# Binder replacements against a HAD-IIIA family hydrolase

The target is a HAD-IIIA family hydrolase from Microcoleus.

Target sequence: MTTKVLLVDLDGTIRETASGKTFINEPTDQKAIEGVQEAIEHLSDKFTIIGVTNQGGVAAGHKSLASAIEEQRITLELFPRISEIFFCPNGGESCYQVSRGNEPIEFSAPLSGDGTKISCRKPGYGMLLLASRPLAEPKDCIMIGDRQEDKDAAEAYKIQFFWASVLKNPEEWRNVK

Starting minibinder: METEKEKAQRYYLNGKWYFEVLELGWLKKESIRRNYKIMKERYEYLKEKGYMSKELADEMLAKLEAVR

Nothing here is measured: the structures are computed, and each replacement's effect is inferred from the predicted interface.

## The binder's two helices

The first step is Asn35Leu, in the binder's second helix, where the asparagine rests against target Ile105 and hydrogen-bonds to the Glu106 backbone. Predicted binding is much stronger, and this design becomes the incumbent, the basis for further replacements. The leucine only grazes Ile105, but binder Tyr18, Lys28 and Ser31 gain contacts with target Gln97, Glu106 and Ile105, respectively. The benefit may come from how these neighbors settle.

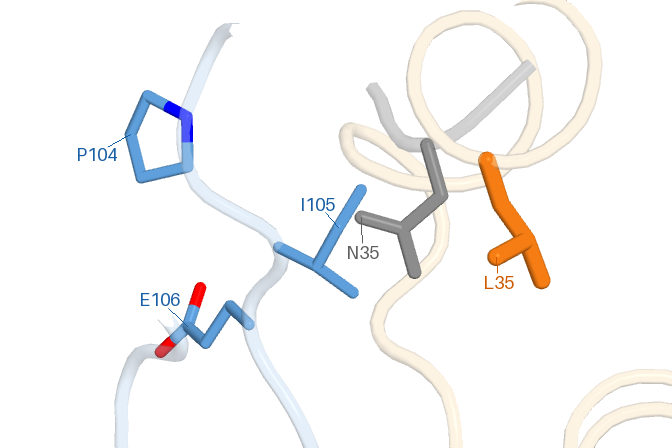
Asn35Leu, with the old side chain in gray, the new one in orange, and target Pro104, Ile105 and Glu106 in blue. Each close-up shows one of several predicted models, with close polar atoms joined by dashes; the text goes by what most predictions agree on, which may be fewer bonds.

Asn14Gln lengthens a first-helix residue that only brushes target Glu84, Pro134 and Leu135. Predicted binding strengthens, and the replacement is kept. The glutamine hydrogen-bonds to Glu84 and lies against Pro134, probably thanks to its extra reach.

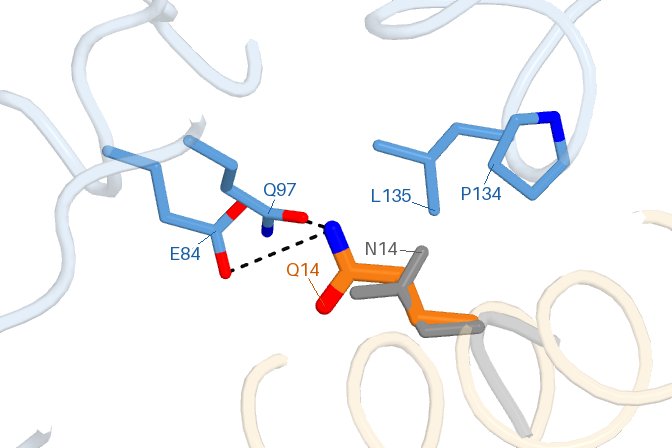
Asn14Gln beside target Glu84, Pro134 and Leu135.

Next, Ile38Lys alters a side chain touching target Asn102 and Ile105. Predicted binding is about the same, so the incumbent stays. The lysine keeps the Asn102 contact and trades Ile105 for a hydrogen bond to target Ser99, plausibly an even exchange.

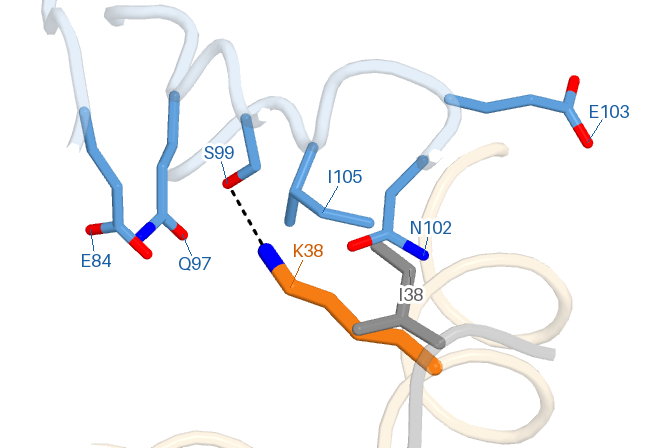
Ile38Lys with target Ser99, Asn102 and Ile105.

Tyr18Ser shrinks a residue that hydrogen-bonds to target Gln97. The result is much weaker predicted binding, and tyrosine is retained. Serine makes no stable contact, presumably because it is too short to reach the target.

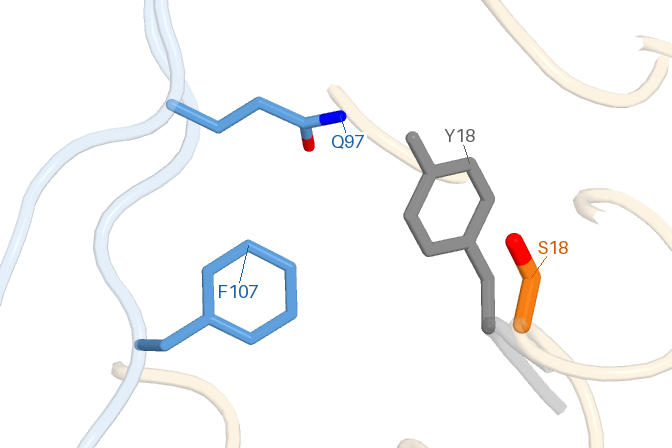
Tyr18Ser with target Gln97 and Phe107.

Trp17Gln replaces a ring lying across target Leu129, Leu130, Arg133 and Pro134. Predicted binding weakens sharply, and the variant is dropped. Glutamine touches Pro134 and hydrogen-bonds to the Leu130 backbone, which apparently cannot substitute for covering this largely nonpolar patch.

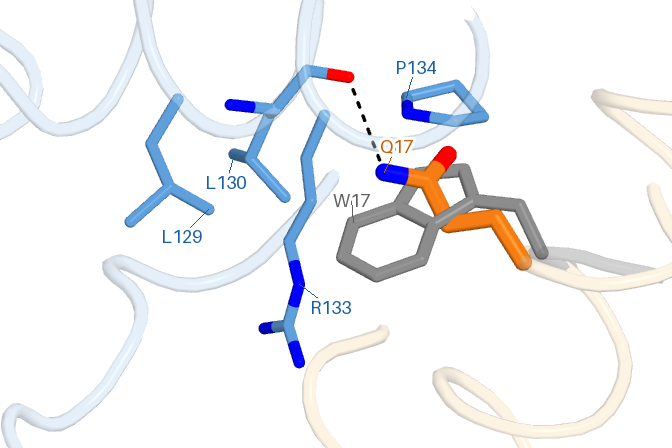
Trp17Gln against target Leu129, Leu130, Arg133 and Pro134.

## Around target Glu84 and Asn102 to Phe107

Leu27Lys and Arg34Leu come together. Binder Leu27 contacts target Phe107, while binder Arg34 forms a salt bridge with target Glu103, touches Ile105 and hydrogen-bonds to the Pro104 backbone. Predicted binding is far weaker, and neither is kept. The binder cannot be placed reliably, so its new contacts are unknown. Losing either the nonpolar contact or the arginine's polar links could be responsible.

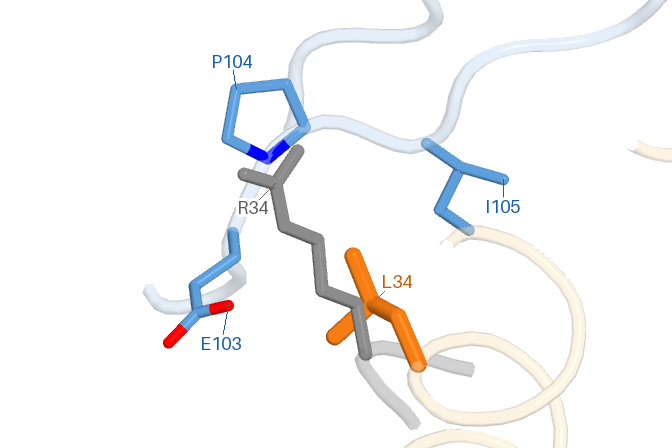
Arg34Leu, one of the paired replacements, with target Glu103, Pro104 and Ile105.

Glu41Tyr replaces a hydrogen-bond partner of target Asn102. Predicted binding hardly moves, and the incumbent stands. The tyrosine finds no lasting contact, suggesting that the original bond contributes little.

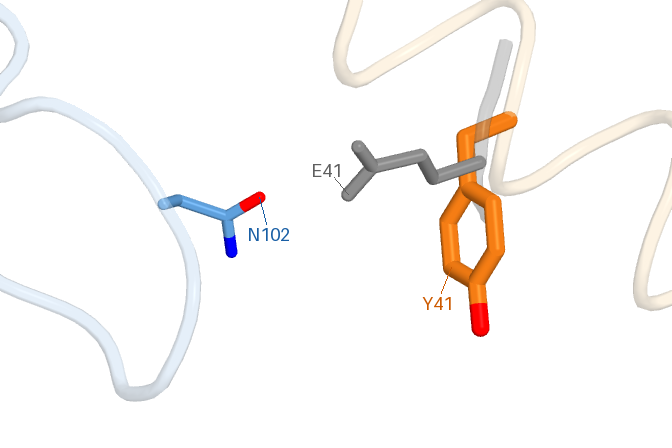
Glu41Tyr near target Asn102.

Arg10Trp and Arg42Tyr replace two arginines that each form a salt bridge with target Glu84; binder Arg10 also touches target Ser83 and Leu135. With predicted binding essentially unchanged, the pair is not adopted. The tryptophan lies against all three target residues, while the tyrosine skims target Asn102. Binder Gln14 loses its bond to Glu84, and binder Leu13 its contact with Leu135. The new ring may offset these losses, or the links to Glu84 may matter little.

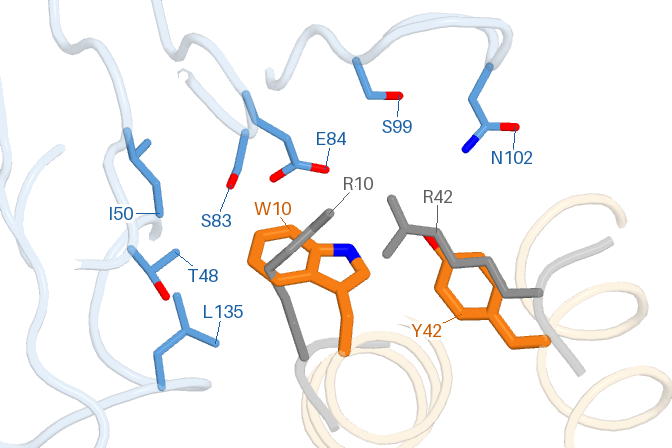
Arg10Trp and Arg42Tyr with target Ser83, Glu84, Asn102 and Leu135.

## The aromatic pair in the binder's first helix

Trp17Leu puts a smaller nonpolar residue where tryptophan spans target Leu129, Leu130, Arg133 and Pro134. Binding is predicted to be much weaker, so tryptophan stays. Leucine reaches only Pro134, and binder Glu20 gains a salt bridge to Arg133. Taken with the glutamine result, this suggests that the patch needs breadth as well as hydrophobicity.

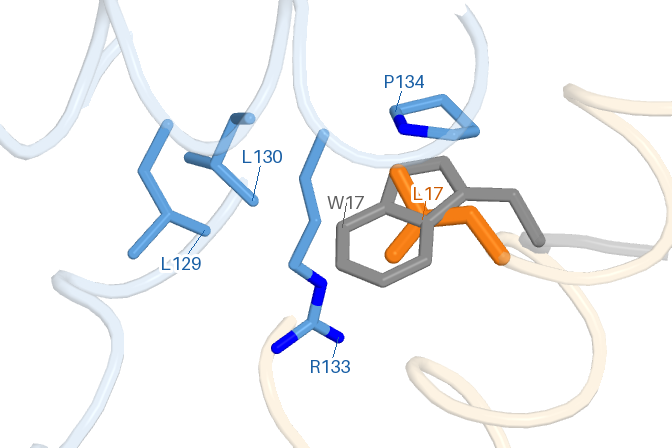
Trp17Leu against target Leu129, Leu130, Arg133 and Pro134.

Tyr18Arg exchanges the hydrogen-bond partner of target Gln97 for a long, charged side chain. Predicted binding is far weaker, and the incumbent holds. Arginine still bonds to Gln97, so that contact does not explain the loss. Since serine also fares poorly, the aromatic ring's shape may be what counts.

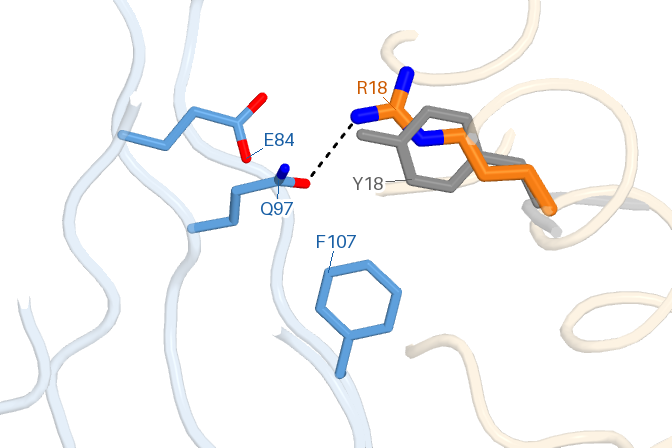
Tyr18Arg with target Glu84, Gln97 and Phe107.

## The binder's N-terminus and helix faces

This step combines Met1Gly with Leu35Asn, a return to the starting residue. Binder Met1 touches target Arg81 and hydrogen-bonds through its backbone to Ser44 and Asp45, while binder Leu35 grazes target Ile105. Predicted binding is stronger, and both replacements enter the incumbent.

Glycine keeps the backbone bonds, and the asparagine now touches target Glu103 and bonds to its backbone. Binder Tyr18 settles against target Gln97 and Ile105, and binder Arg42 bonds to target Asn102, although some contacts lapse, including that of binder Gln14 with target Pro134. A small reseating may explain the gain, but neither replacement can be credited alone.

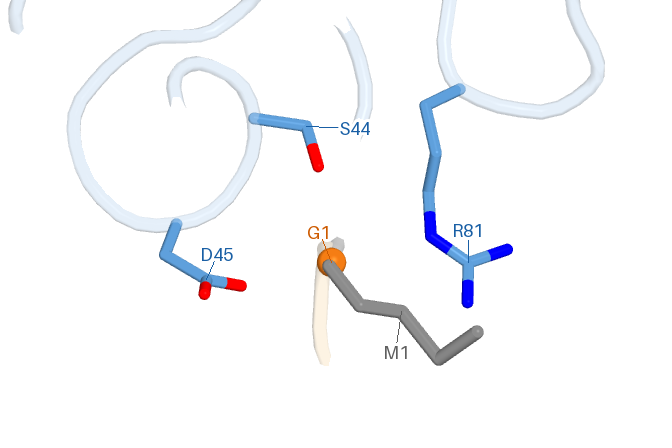
Met1Gly, one of the paired replacements, with target Ser44, Asp45 and Arg81.

Leu13Phe enlarges a side chain resting on target Leu135. Much weaker predicted binding rules it out. The ring makes only glancing contact with target Pro134, and binder Tyr18 loses its hold on target Gln97 and Phe107. The added bulk probably disturbs how the first helix sits.

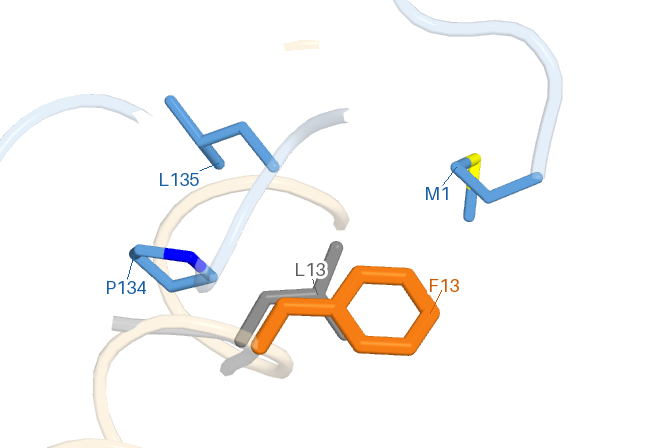
Leu13Phe with the target's Met1, Pro134 and Leu135.

## The binder's connecting loop and flanking helices

Trp26Asp changes a loop residue that lies on target Pro110 and Leu111 and pairs backbone to backbone with Ser108. Predicted binding becomes much weaker, and the replacement is discarded. The backbone bond survives, but the nonpolar contacts vanish, and binder Trp17 loses a hydrogen bond to the backbone of target Leu130. A short, charged side chain seems ill suited to this hydrophobic surface.

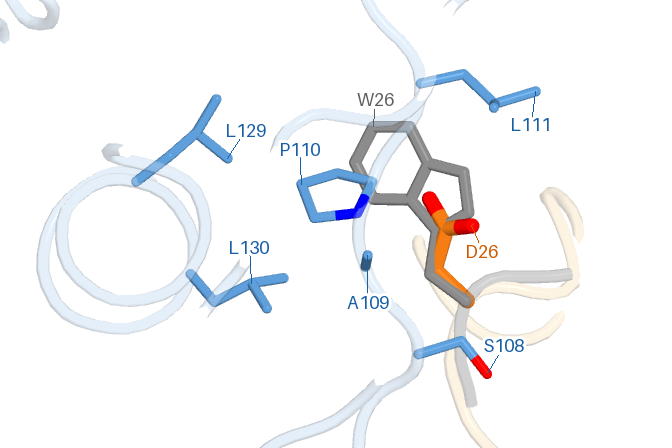
Trp26Asp with target Ser108, Pro110 and Leu111.

Trp17Ile and Leu27Gly alter the residues covering the target's Leu129 to Pro134 patch and Phe107, respectively. Together they give far weaker predicted binding and are set aside. No dependable arrangement of the complex emerges. Lost nonpolar coverage is a likely cause, consistent with the other replacements of binder Trp17, but the two effects cannot be separated.

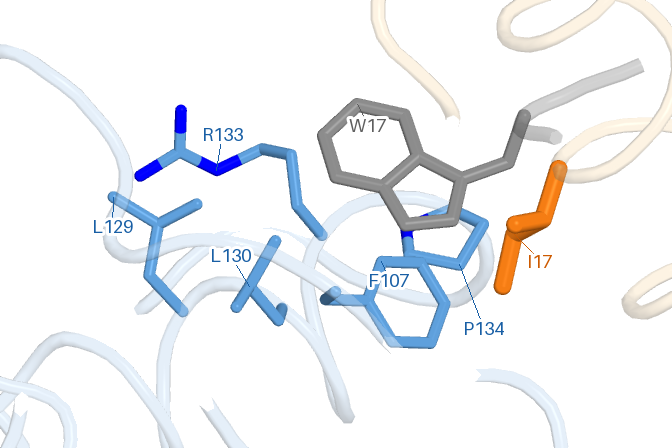
Trp17Ile, with the variant laid onto the earlier design's pose, beside target Phe107, Leu129, Leu130, Arg133 and Pro134.

Trp26Leu revisits the residue that touches target Pro110 and Leu111 and bonds to the Ser108 backbone. Predicted binding stays roughly level, and the incumbent keeps tryptophan. Leucine preserves the backbone bond and nestles against Ser108 and Pro110. Unlike aspartate, it appears to supply enough nonpolar surface.

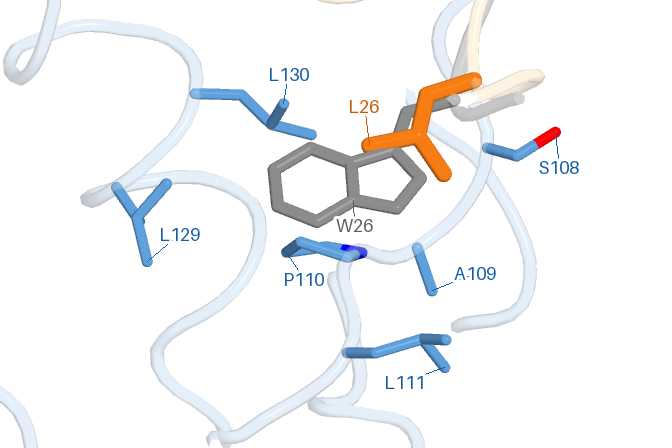
Trp26Leu with target Ser108, Pro110 and Leu111.

Asn35Gln adds a methylene to the residue that touches target Glu103 and bonds to its backbone. Predicted binding is much weaker, so asparagine remains. Glutamine instead bonds to target Asn102 and touches Ile105, and the binder shifts. New contacts form, but binder Arg10 leaves target Glu84 and Leu135, and binder Gly1 loses its bond to target Asp45. The longer amide may favor a position that suits the rest of the interface less well.

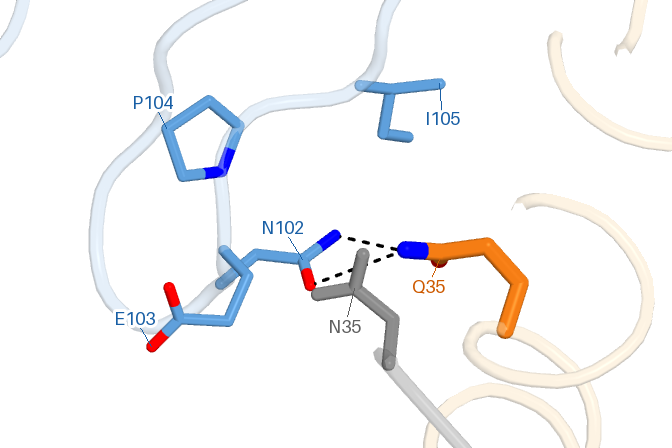
Asn35Gln with target Asn102, Glu103, Pro104 and Ile105.

## The whole interface

The best design is the incumbent formed by Met1Gly and Leu35Asn. With position 35 restored, it differs from the start only by Met1Gly and Asn14Gln. Its predicted binding is much stronger than the starting design's, and its interface is modelled with confidence.

Final sequence: GETEKEKAQRYYLQGKWYFEVLELGWLKKESIRRNYKIMKERYEYLKEKGYMSKELADEMLAKLEAVR

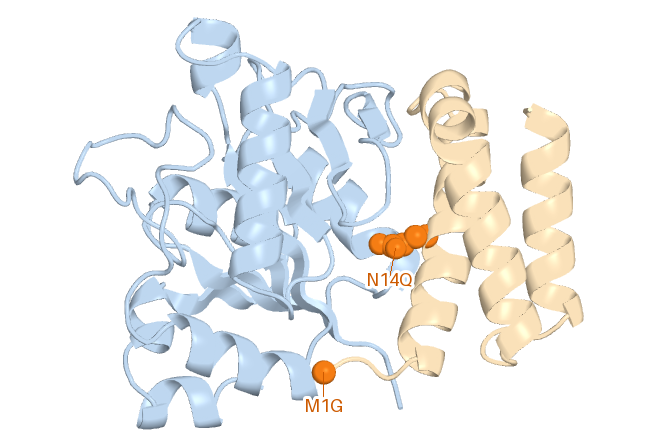
The final complex, with the target in pale blue, the binder in pale orange, and the changes from the start, Met1Gly and Asn14Gln, as orange spheres.

The predictions favor an aromatic pair on the binder's first helix: Trp17 across the target's Leu129 to Pro134 patch, and Tyr18 against target Gln97, Ile105 and Phe107. Nearby, they prefer leucine to phenylalanine at binder position 13, and glutamine to asparagine at 14, although Gln14 is not among the final design's main contacts.

In the binder's loop, position 26 favors a sizeable nonpolar side chain, either tryptophan or leucine. Binder Leu27 and Arg34 are prudent to keep, and Gly1 is compatible with stronger predicted binding, but the evidence for each comes only from paired replacements. Binder position 35 depends on context, with leucine and asparagine each appearing in an improved design, while positions 10, 38, 41 and 42 tolerate the changes tried.

The predictions argue against giving up the ring at binder position 17 or 18, even for a side chain that offers a hydrogen bond, and against extra bulk at 13, aspartate at 26 or glutamine at 35.